# Substitutions in an antibody Fv against a Sphingomonadaceae nuclease homologue

Target, a nuclease homologue from Sphingomonadaceae: MLATLTCLAIALHDVDTLRCASGERIRLAGIGATEMDGRPRSDQPGVAGDPYRQRRQMAETAIGAGIGADGRGTTLWFVAPVRLSCRPVSISYGRVVAWCARPDGRDLSCAAIAADVARRWPRYDPAGRLRACLPRRRS

Starting Fv, with heavy (H:) and light (L:) chains each numbered sequentially: VH: QVQLVQSGAEVKKPGASVKVSCKASGYTFTRSSSHWVRQAPGQGLEWMGYIPPGGGSAKYNEKFKGKATMTSDTSASTAYMELSSLRSDDTAVYYCARLVYYGVYFSWYWGQGTTVTVSS VL: DIVMTQSPSTLSASVGDRVTITCKASQSNSAVFAWYQQKPGKAPKLLISDISKLASGVPSRFSGSGSGTEFTLTISSLQPDDFATYFCQQLNTKLFTFGQGTKLEIK

Modelled complex:
Amino acid sequence: MLATLTCLAIALHDVDTLRCASGERIRLAGIGATEMDGRPRSDQPGVAGDPYRQRRQMAETAIGAGIGADGRGTTLWFVAPVRLSCRPVSISYGRVVAWCARPDGRDLSCAAIAADVARRWPRYDPAGRLRACLPRRRS
Amino acid sequence: QVQLVQSGAEVKKPGASVKVSCKASGYTFTRSSSHWVRQAPGQGLEWMGYIPPGGGSAKYNEKFKGKATMTSDTSASTAYMELSSLRSDDTAVYYCARLVYYGVYFSWYWGQGTTVTVSS
Amino acid sequence: DIVMTQSPSTLSASVGDRVTITCKASQSNSAVFAWYQQKPGKAPKLLISDISKLASGVPSRFSGSGSGTEFTLTISSLQPDDFATYFCQQLNTKLFTFGQGTKLEIK
């Protein structure tokens, strides 16, 4: 069983991948998003559109982070760190796969779905934790 | 070398407006948010808000909504803050500041400050 | 909204003293605390960028520590150049909140 970890999130590589100040990379559990190169992956769900715009919206709306630096072909850096409490479920490709929440209890995987930048990935949410998470904004 | 240069001091009458500029030099500043902080005489620092890079909408401290308007001109590497309907309690030094990221490091860079004096 | 409360508001000390300035946040959800030194007529100077990370060129007599809602700035041996006002800052992506300041007066 992996220990709970605190992530001072400082950057967003893409909608579902965070970087902590410690150097850890967190992959948000249970969701799929459009990859930064725009290419579809086999059974990975995603939201149609520009992944750079979605990453910006993930930062501002789902995480509640301000943007300090952003650009195509680069990492999005937050204007200030966001403290997250993460419960790891696995390690994959040098990333910790985890359920993360803000101190107010907002689950980030659910928030990403609500912000319409990610979709529930049923294969990686077998317990159905995200079934009730729905997009809140019509685009 | 990273530099933020602000426009010069202003003396204004109550009811007027003022627009302060902050010109950035250095490679990384065209992609970073511009922050504004005020300091009234003998008082502490108050964060007013920021404007994100790439022409995004400014974000304001609730206290300054309706008083301050923050804009930028990306082609000139210049951020602006306009204060409307000036009152004597708007007298302060106004700083711009930019957060610069470099890998996993970050630093704050501050302008020299712009004194705005509002008097009858 | 998060309120940052510094103590003391004014601190008088002698050269060579160890001094400690405390900053208390009203909520435990802040990610990063920074510390600044400001001398009269000058812009604030960053001392510490992430609770305990000393900024470039800052003397090693300055240190920061803390967790949760309480954070401290310590000067291990006060020097005449350390006369200034000190501010803490919480970096939160919706609000950047400063403490009200601590004026350090050298006896």

All structures and outcomes here were computed, not measured.

## H:S57D + L:T93S

The starting design, the first reference, could not be placed reliably on the target, so the contacts of H:S57 (CDR-H2) and L:T93 (CDR-L3) were unknown. With both substitutions, the binder was predicted to bind better.

L:S93 hydrogen-bonded to the backbone of target G64 and G66, while H:D57 made no lasting contact. Neither could be credited alone, and the candidate became the reference.

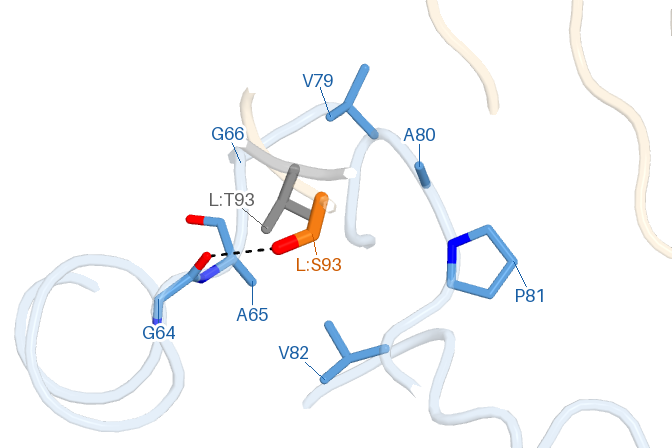
L:T93S, with the old side chain gray, the new one orange, and target residues G64–G66 and V79–V82 blue. Throughout, dashed lines are the polar contacts of just the one model drawn; a bond that most other predictions lack is treated as absent in the text.

## H:P52D + L:V32A

H:P52 (CDR-H2) rested against target G68, and L:V32 (CDR-L1) against target P81. This pair likely made a far poorer binder than the reference.

The candidate had no dependable placement and was dropped. Losing nonpolar packing at either site may have been responsible.

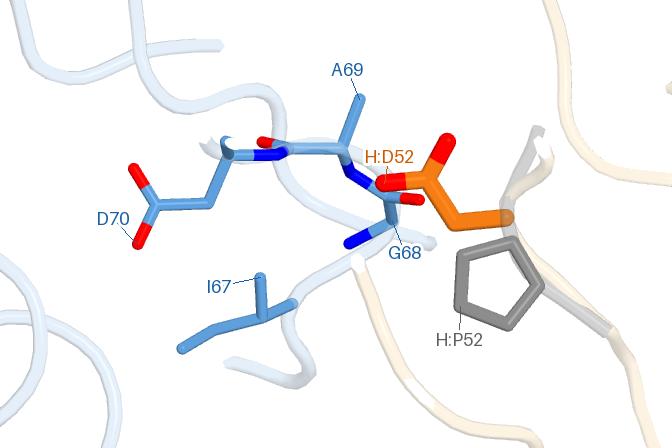
H:P52D, overlaid on the reference pose beside target I67–D70.

## H:G103L

H:G103 (CDR-H3) only grazed target A21. The prediction for leucine was strongly affinity-reducing.

No reliable complex emerged, and glycine stayed. Leucine may have been too bulky, or the loop may have needed a backbone conformation that favors glycine.

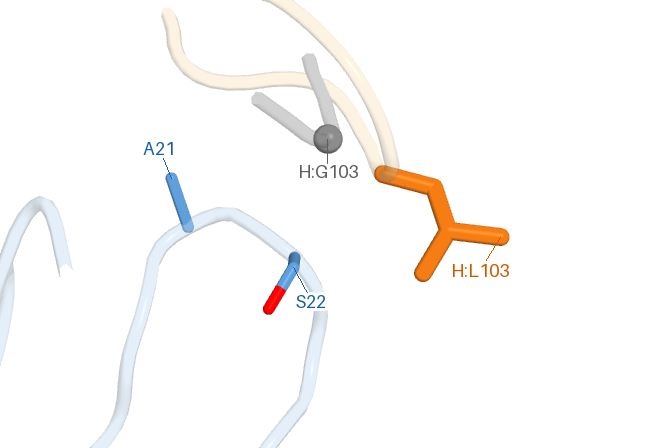
H:G103L, overlaid on the reference pose near target A21 and S22.

## H:G55D

H:G55 (CDR-H2) had no persistent target contact. With aspartate there, the binder was expected to bind far better.

H:D55 made none either, and L:K94 stopped packing against target A65, so the contacts did not explain the gain. This candidate became the reference.

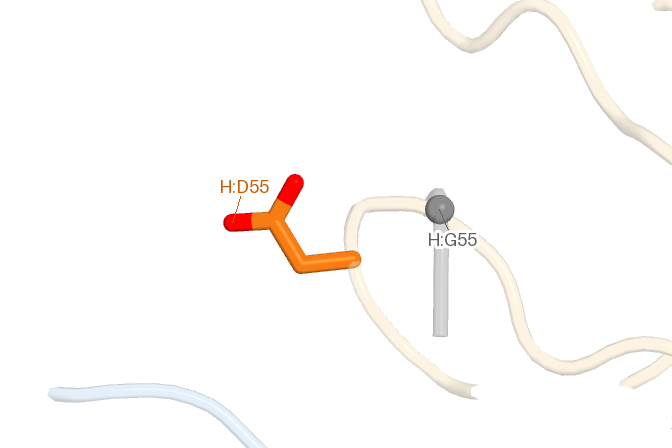
H:G55D, with no target residue close enough to draw.

## H:S33G

H:S33 (CDR-H1) hydrogen-bonded to the backbone of target G68. Glycine here likely gave a much poorer binder than the reference.

H:G33 disengaged, H:P53 left target A69, and H:Y101 lost its hydrogen bond to target F78. Removing the side chain may have loosened the loop and unsettled its neighbors. Serine was retained.

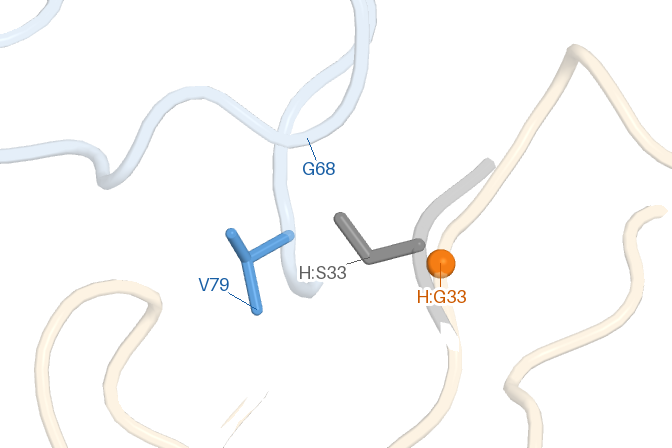
H:S33G beside target G68 and V79.

## H:Y102G

H:Y102 (CDR-H3) did not steadily touch the target. Its replacement by glycine was predicted to be affinity-enhancing.

Glycine also made no steady contact, but H:Y101 gained packing on target F78 and a hydrogen bond to the backbone of target A80, while H:Y105 reached target L8. H:V104 let go of target A21 and S22. A more pliable loop plausibly seated the flanking tyrosines better. This candidate became the reference.

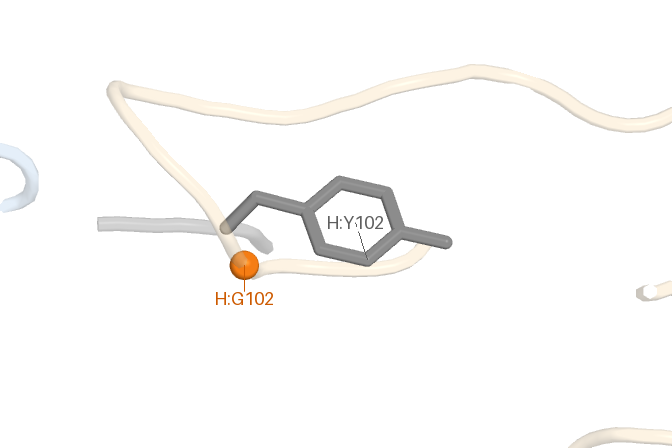
H:Y102G, with no target residue within drawing range.

## H:S33A + L:N92F

H:S33 packed against target G68 and hydrogen-bonded to it through both backbone and side chain; L:N92 (CDR-L3) had no stable partner. With both replaced, the binder was predicted to bind about equally well.

Alanine kept the packing and backbone bond, suggesting that the hydroxyl was dispensable. L:F92 found no partner, while L:K94 gained a salt bridge to target E60. The reference stood.

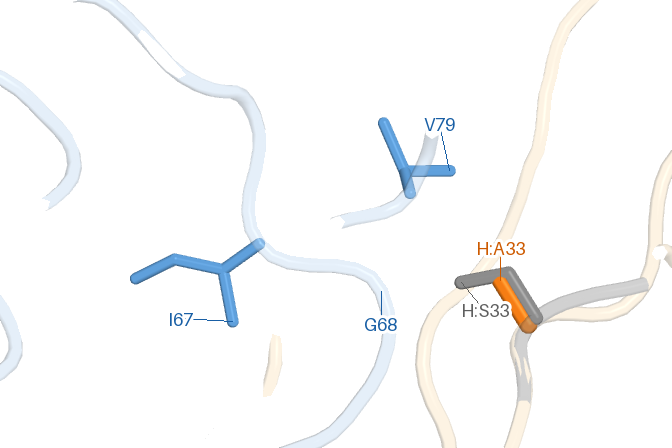
H:S33A beside target I67, G68 and V79.

## H:Y101K + H:Y105W

In CDR-H3, H:Y101 lay against target I10, W77, F78 and P81 and hydrogen-bonded to the backbone of F78 and A80. H:Y105 covered target L8 and A21. Replacing both likely produced a far poorer binder.

Neither new residue held a contact, and the binder shifted, gaining bonds to target I67 and D70 but losing contacts elsewhere. Losing the tyrosines' hydrophobic packing probably outweighed the gains. The pair was discarded.

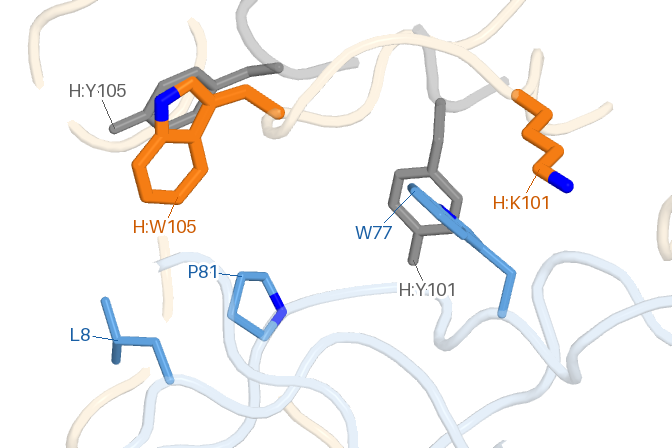
H:Y101K + H:Y105W near target L8, W77 and P81, with the old binder overlaid on the new pose.

## H:L99Q

H:L99 (CDR-H3) brushed target V79. With glutamine, the binder was expected to bind worse.

H:Q99 packed against target V79 and hydrogen-bonded to its backbone, and H:Y50 engaged target I67. However, H:Y101 lost its packing on target I10 and its bond to F78. The new contacts apparently came at the expense of more useful ones, and leucine stayed.

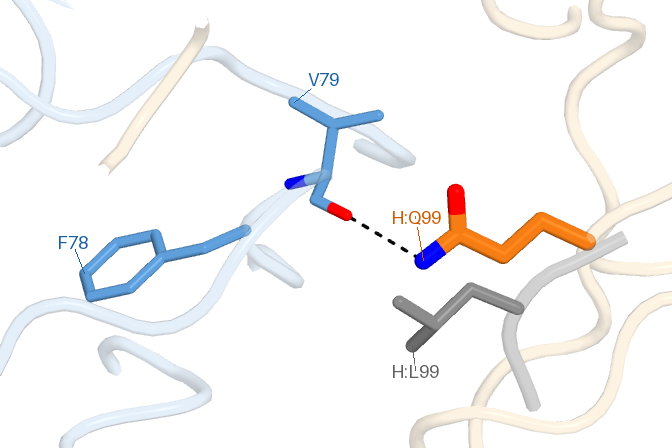
H:L99Q beside target F78 and V79.

## H:L99F

The same leucine, in light contact with target V79, became phenylalanine. The result was likely a poorer binder than the reference.

H:F99 reached target P81, but H:Y101 no longer packed against target F78. Like glutamine, the ring may have disturbed how that tyrosine sat. It was not kept.

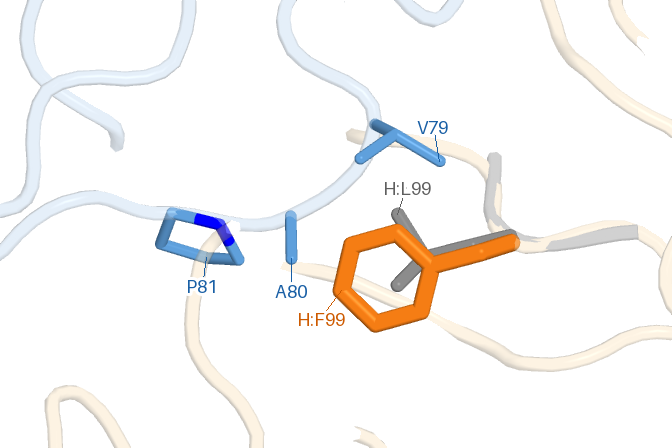
H:L99F beside target V79, A80 and P81.

## H:Y101H

H:Y101 spanned target I10, W77, F78 and P81 and bonded to the target backbone. Histidine was computed to be affinity-reducing.

It kept only the packing on target I10 and W77. The shorter side chain probably could not match tyrosine's reach, and the reference was unchanged.

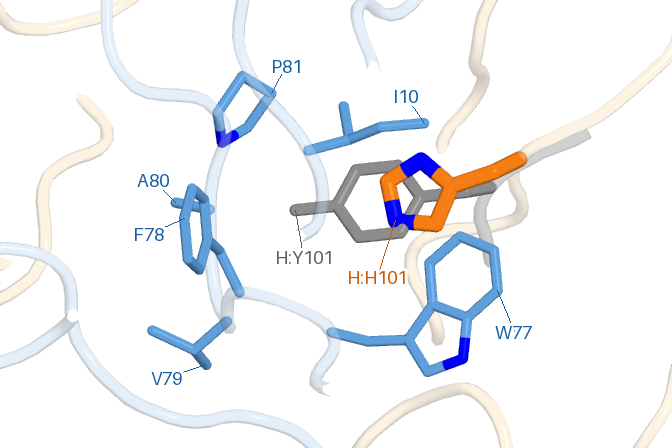
H:Y101H among target I10 and W77–P81.

## H:F106K

H:F106 (CDR-H3) sat against target P81. With lysine there, the binder was predicted to bind far worse.

Lysine scarcely reached that proline, the binder moved, and both H:S33 and H:Y101 lost contacts. Aromatic rings pack well against proline, and a flexible, charged chain was presumably a poor substitute. Phenylalanine remained.

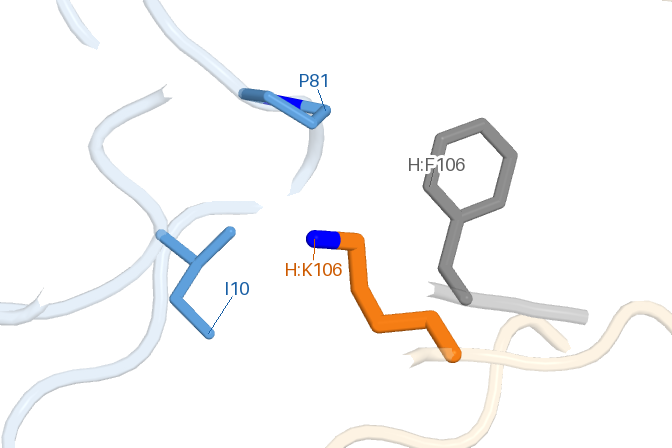
H:F106K near target I10 and P81.

## H:L99Q + L:S28P

H:L99 lightly touched target V79, while L:S28 (CDR-L1) had no consistent contact. Together, the substitutions likely gave a poorer binder.

H:Q99 again bonded to the backbone of target V79, and L:P28 grazed target R83. The pose shifted, with H:Y101 leaving target I10 and meeting G68, A69 and V79. Glutamine's earlier result suggested that it could account for the decline. Neither was carried forward.

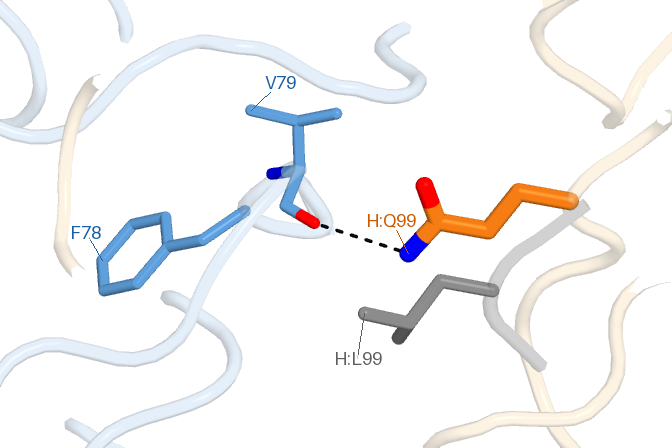
H:L99Q in this candidate, beside target F78 and V79.

## H:Y101H + H:Y105F

H:Y101 occupied the patch around target W77 and F78, and H:Y105 lay against target L8 and A21. The predicted effect of the pair was strongly affinity-reducing.

Histidine again held only target I10 and W77, while H:F105 merely skimmed A21. The drop exceeded that for H:Y101H alone, suggesting that the H:Y105 hydroxyl mattered, at least in this combination. Both tyrosines stayed.

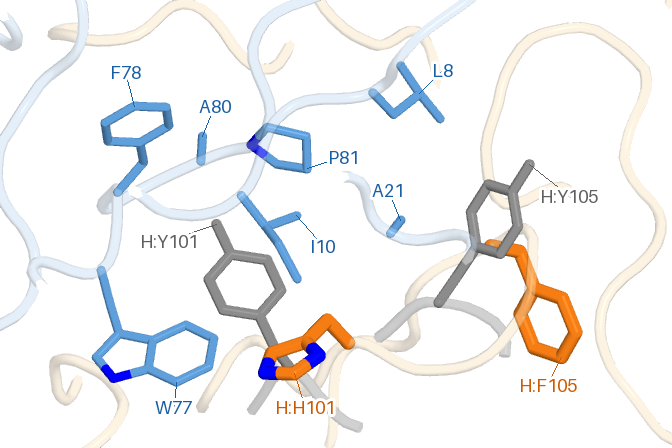
H:Y101H + H:Y105F among target L8, I10, A21, W77 and F78.

## H:Y101L + L:N92Y

H:Y101 combined broad packing with bonds to target F78 and A80; L:N92 had no steady partner. With both changed, the binder was expected to bind worse.

Leucine retained only target I10 and W77, L:Y92 added no contact, and H:Y105 lost target L8. Hydrophobicity alone seemed unable to replace tyrosine at H:101, although this pair did not isolate that effect. The reference held.

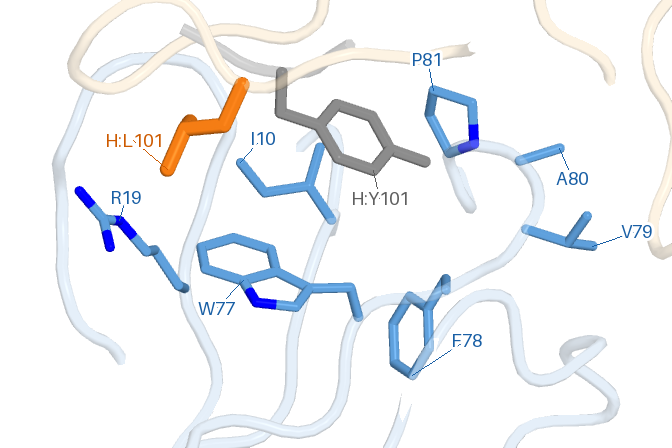
H:Y101L among target I10, R19 and W77–P81.

## H:S33A

H:S33, which packed against and hydrogen-bonded to target G68, was now changed to alanine alone. This binder was likely on par with the reference.

Alanine kept the packing without the hydrogen bonds, and L:S30 gained a backbone bond to target R83. Given glycine's result, having a small side chain seemed to matter more than having a hydroxyl. The reference kept serine.

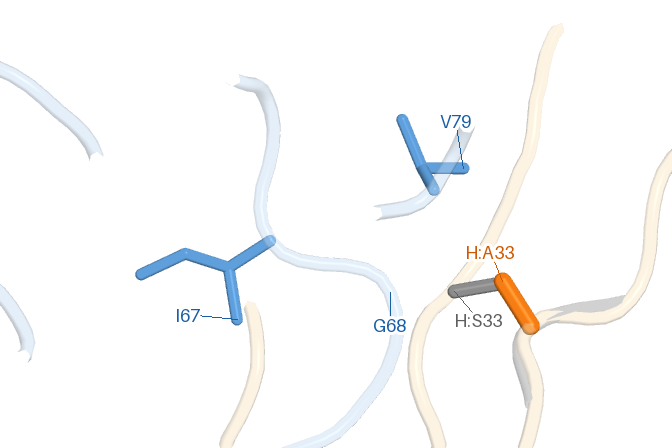
H:S33A near target I67, G68 and V79.

## H:V104P + L:S30E

H:V104 (CDR-H3) had no lasting contact, while L:S30 (CDR-L1) hydrogen-bonded to target R102 and rested on P103. The pair was modelled as roughly affinity-neutral.

H:P104 remained unengaged. L:E30 formed a salt bridge with target R102 and kept the packing, but the cost of desolvating the charges may have offset any benefit. Neither was adopted.

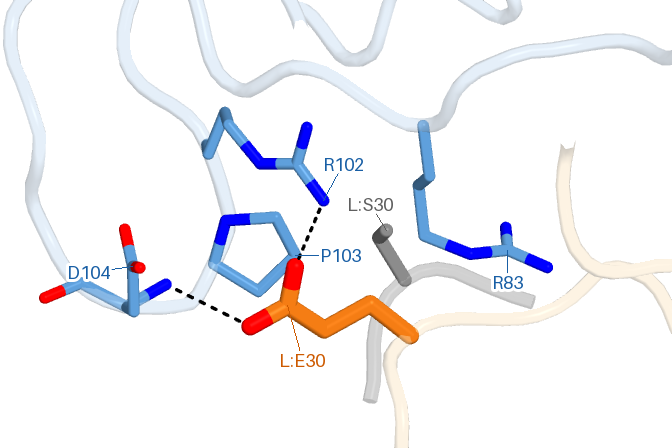
L:S30E near target R83 and R102–D104.

## The resulting design: H:G55D + H:S57D + H:Y102G + L:T93S

The best design had a confidently modelled interface and was predicted to bind far better than the start.

Its sequence: VH: QVQLVQSGAEVKKPGASVKVSCKASGYTFTRSSSHWVRQAPGQGLEWMGYIPPGDGDAKYNEKFKGKATMTSDTSASTAYMELSSLRSDDTAVYYCARLVYGGVYFSWYWGQGTTVTVSS VL: DIVMTQSPSTLSASVGDRVTITCKASQSNSAVFAWYQQKPGKAPKLLISDISKLASGVPSRFSGSGSGTEFTLTISSLQPDDFATYFCQQLNSKLFTFGQGTKLEIK

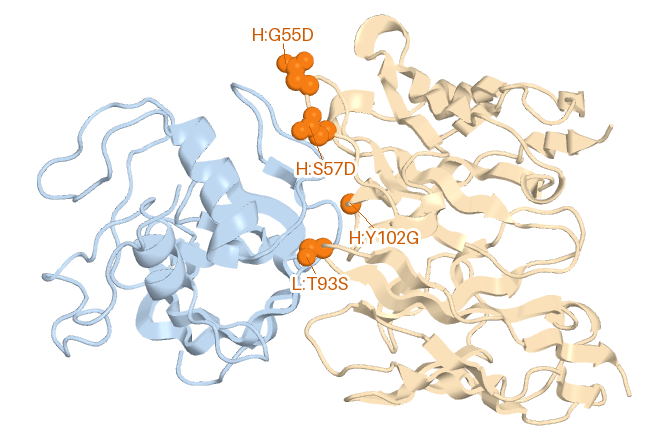
The final complex, with the target pale blue, the binder pale orange, and side chains that differ from the start as orange spheres.

## What this target wanted from a binder

The predictions favored an aromatic CDR-H3 against the target's nonpolar surface. Tyrosine at H:101 combined packing on target I10, W77, F78 and P81 with hydrogen bonds to the backbone. Tyrosine at H:105 covered target L8 and A21, and phenylalanine at H:106 met target P81. Serine or alanine at H:33 suited target G68.

Around this core, H:Y50, L:V32 and L:F96 packed along target V79–P81, and H:P53 met target A69. Polar links joined L:S93 to target G64, L:S30 to target R102, and L:D50 to target R83. None of these positions was tested alone.

The predictions also favored aspartate at H:55, leucine at H:99, and glycine at H:102 and H:103, despite little or no direct contact. They disfavored glycine at H:33, bulk at H:103, lysine in the aromatic core, and new contacts gained at the expense of those made by H:Y101.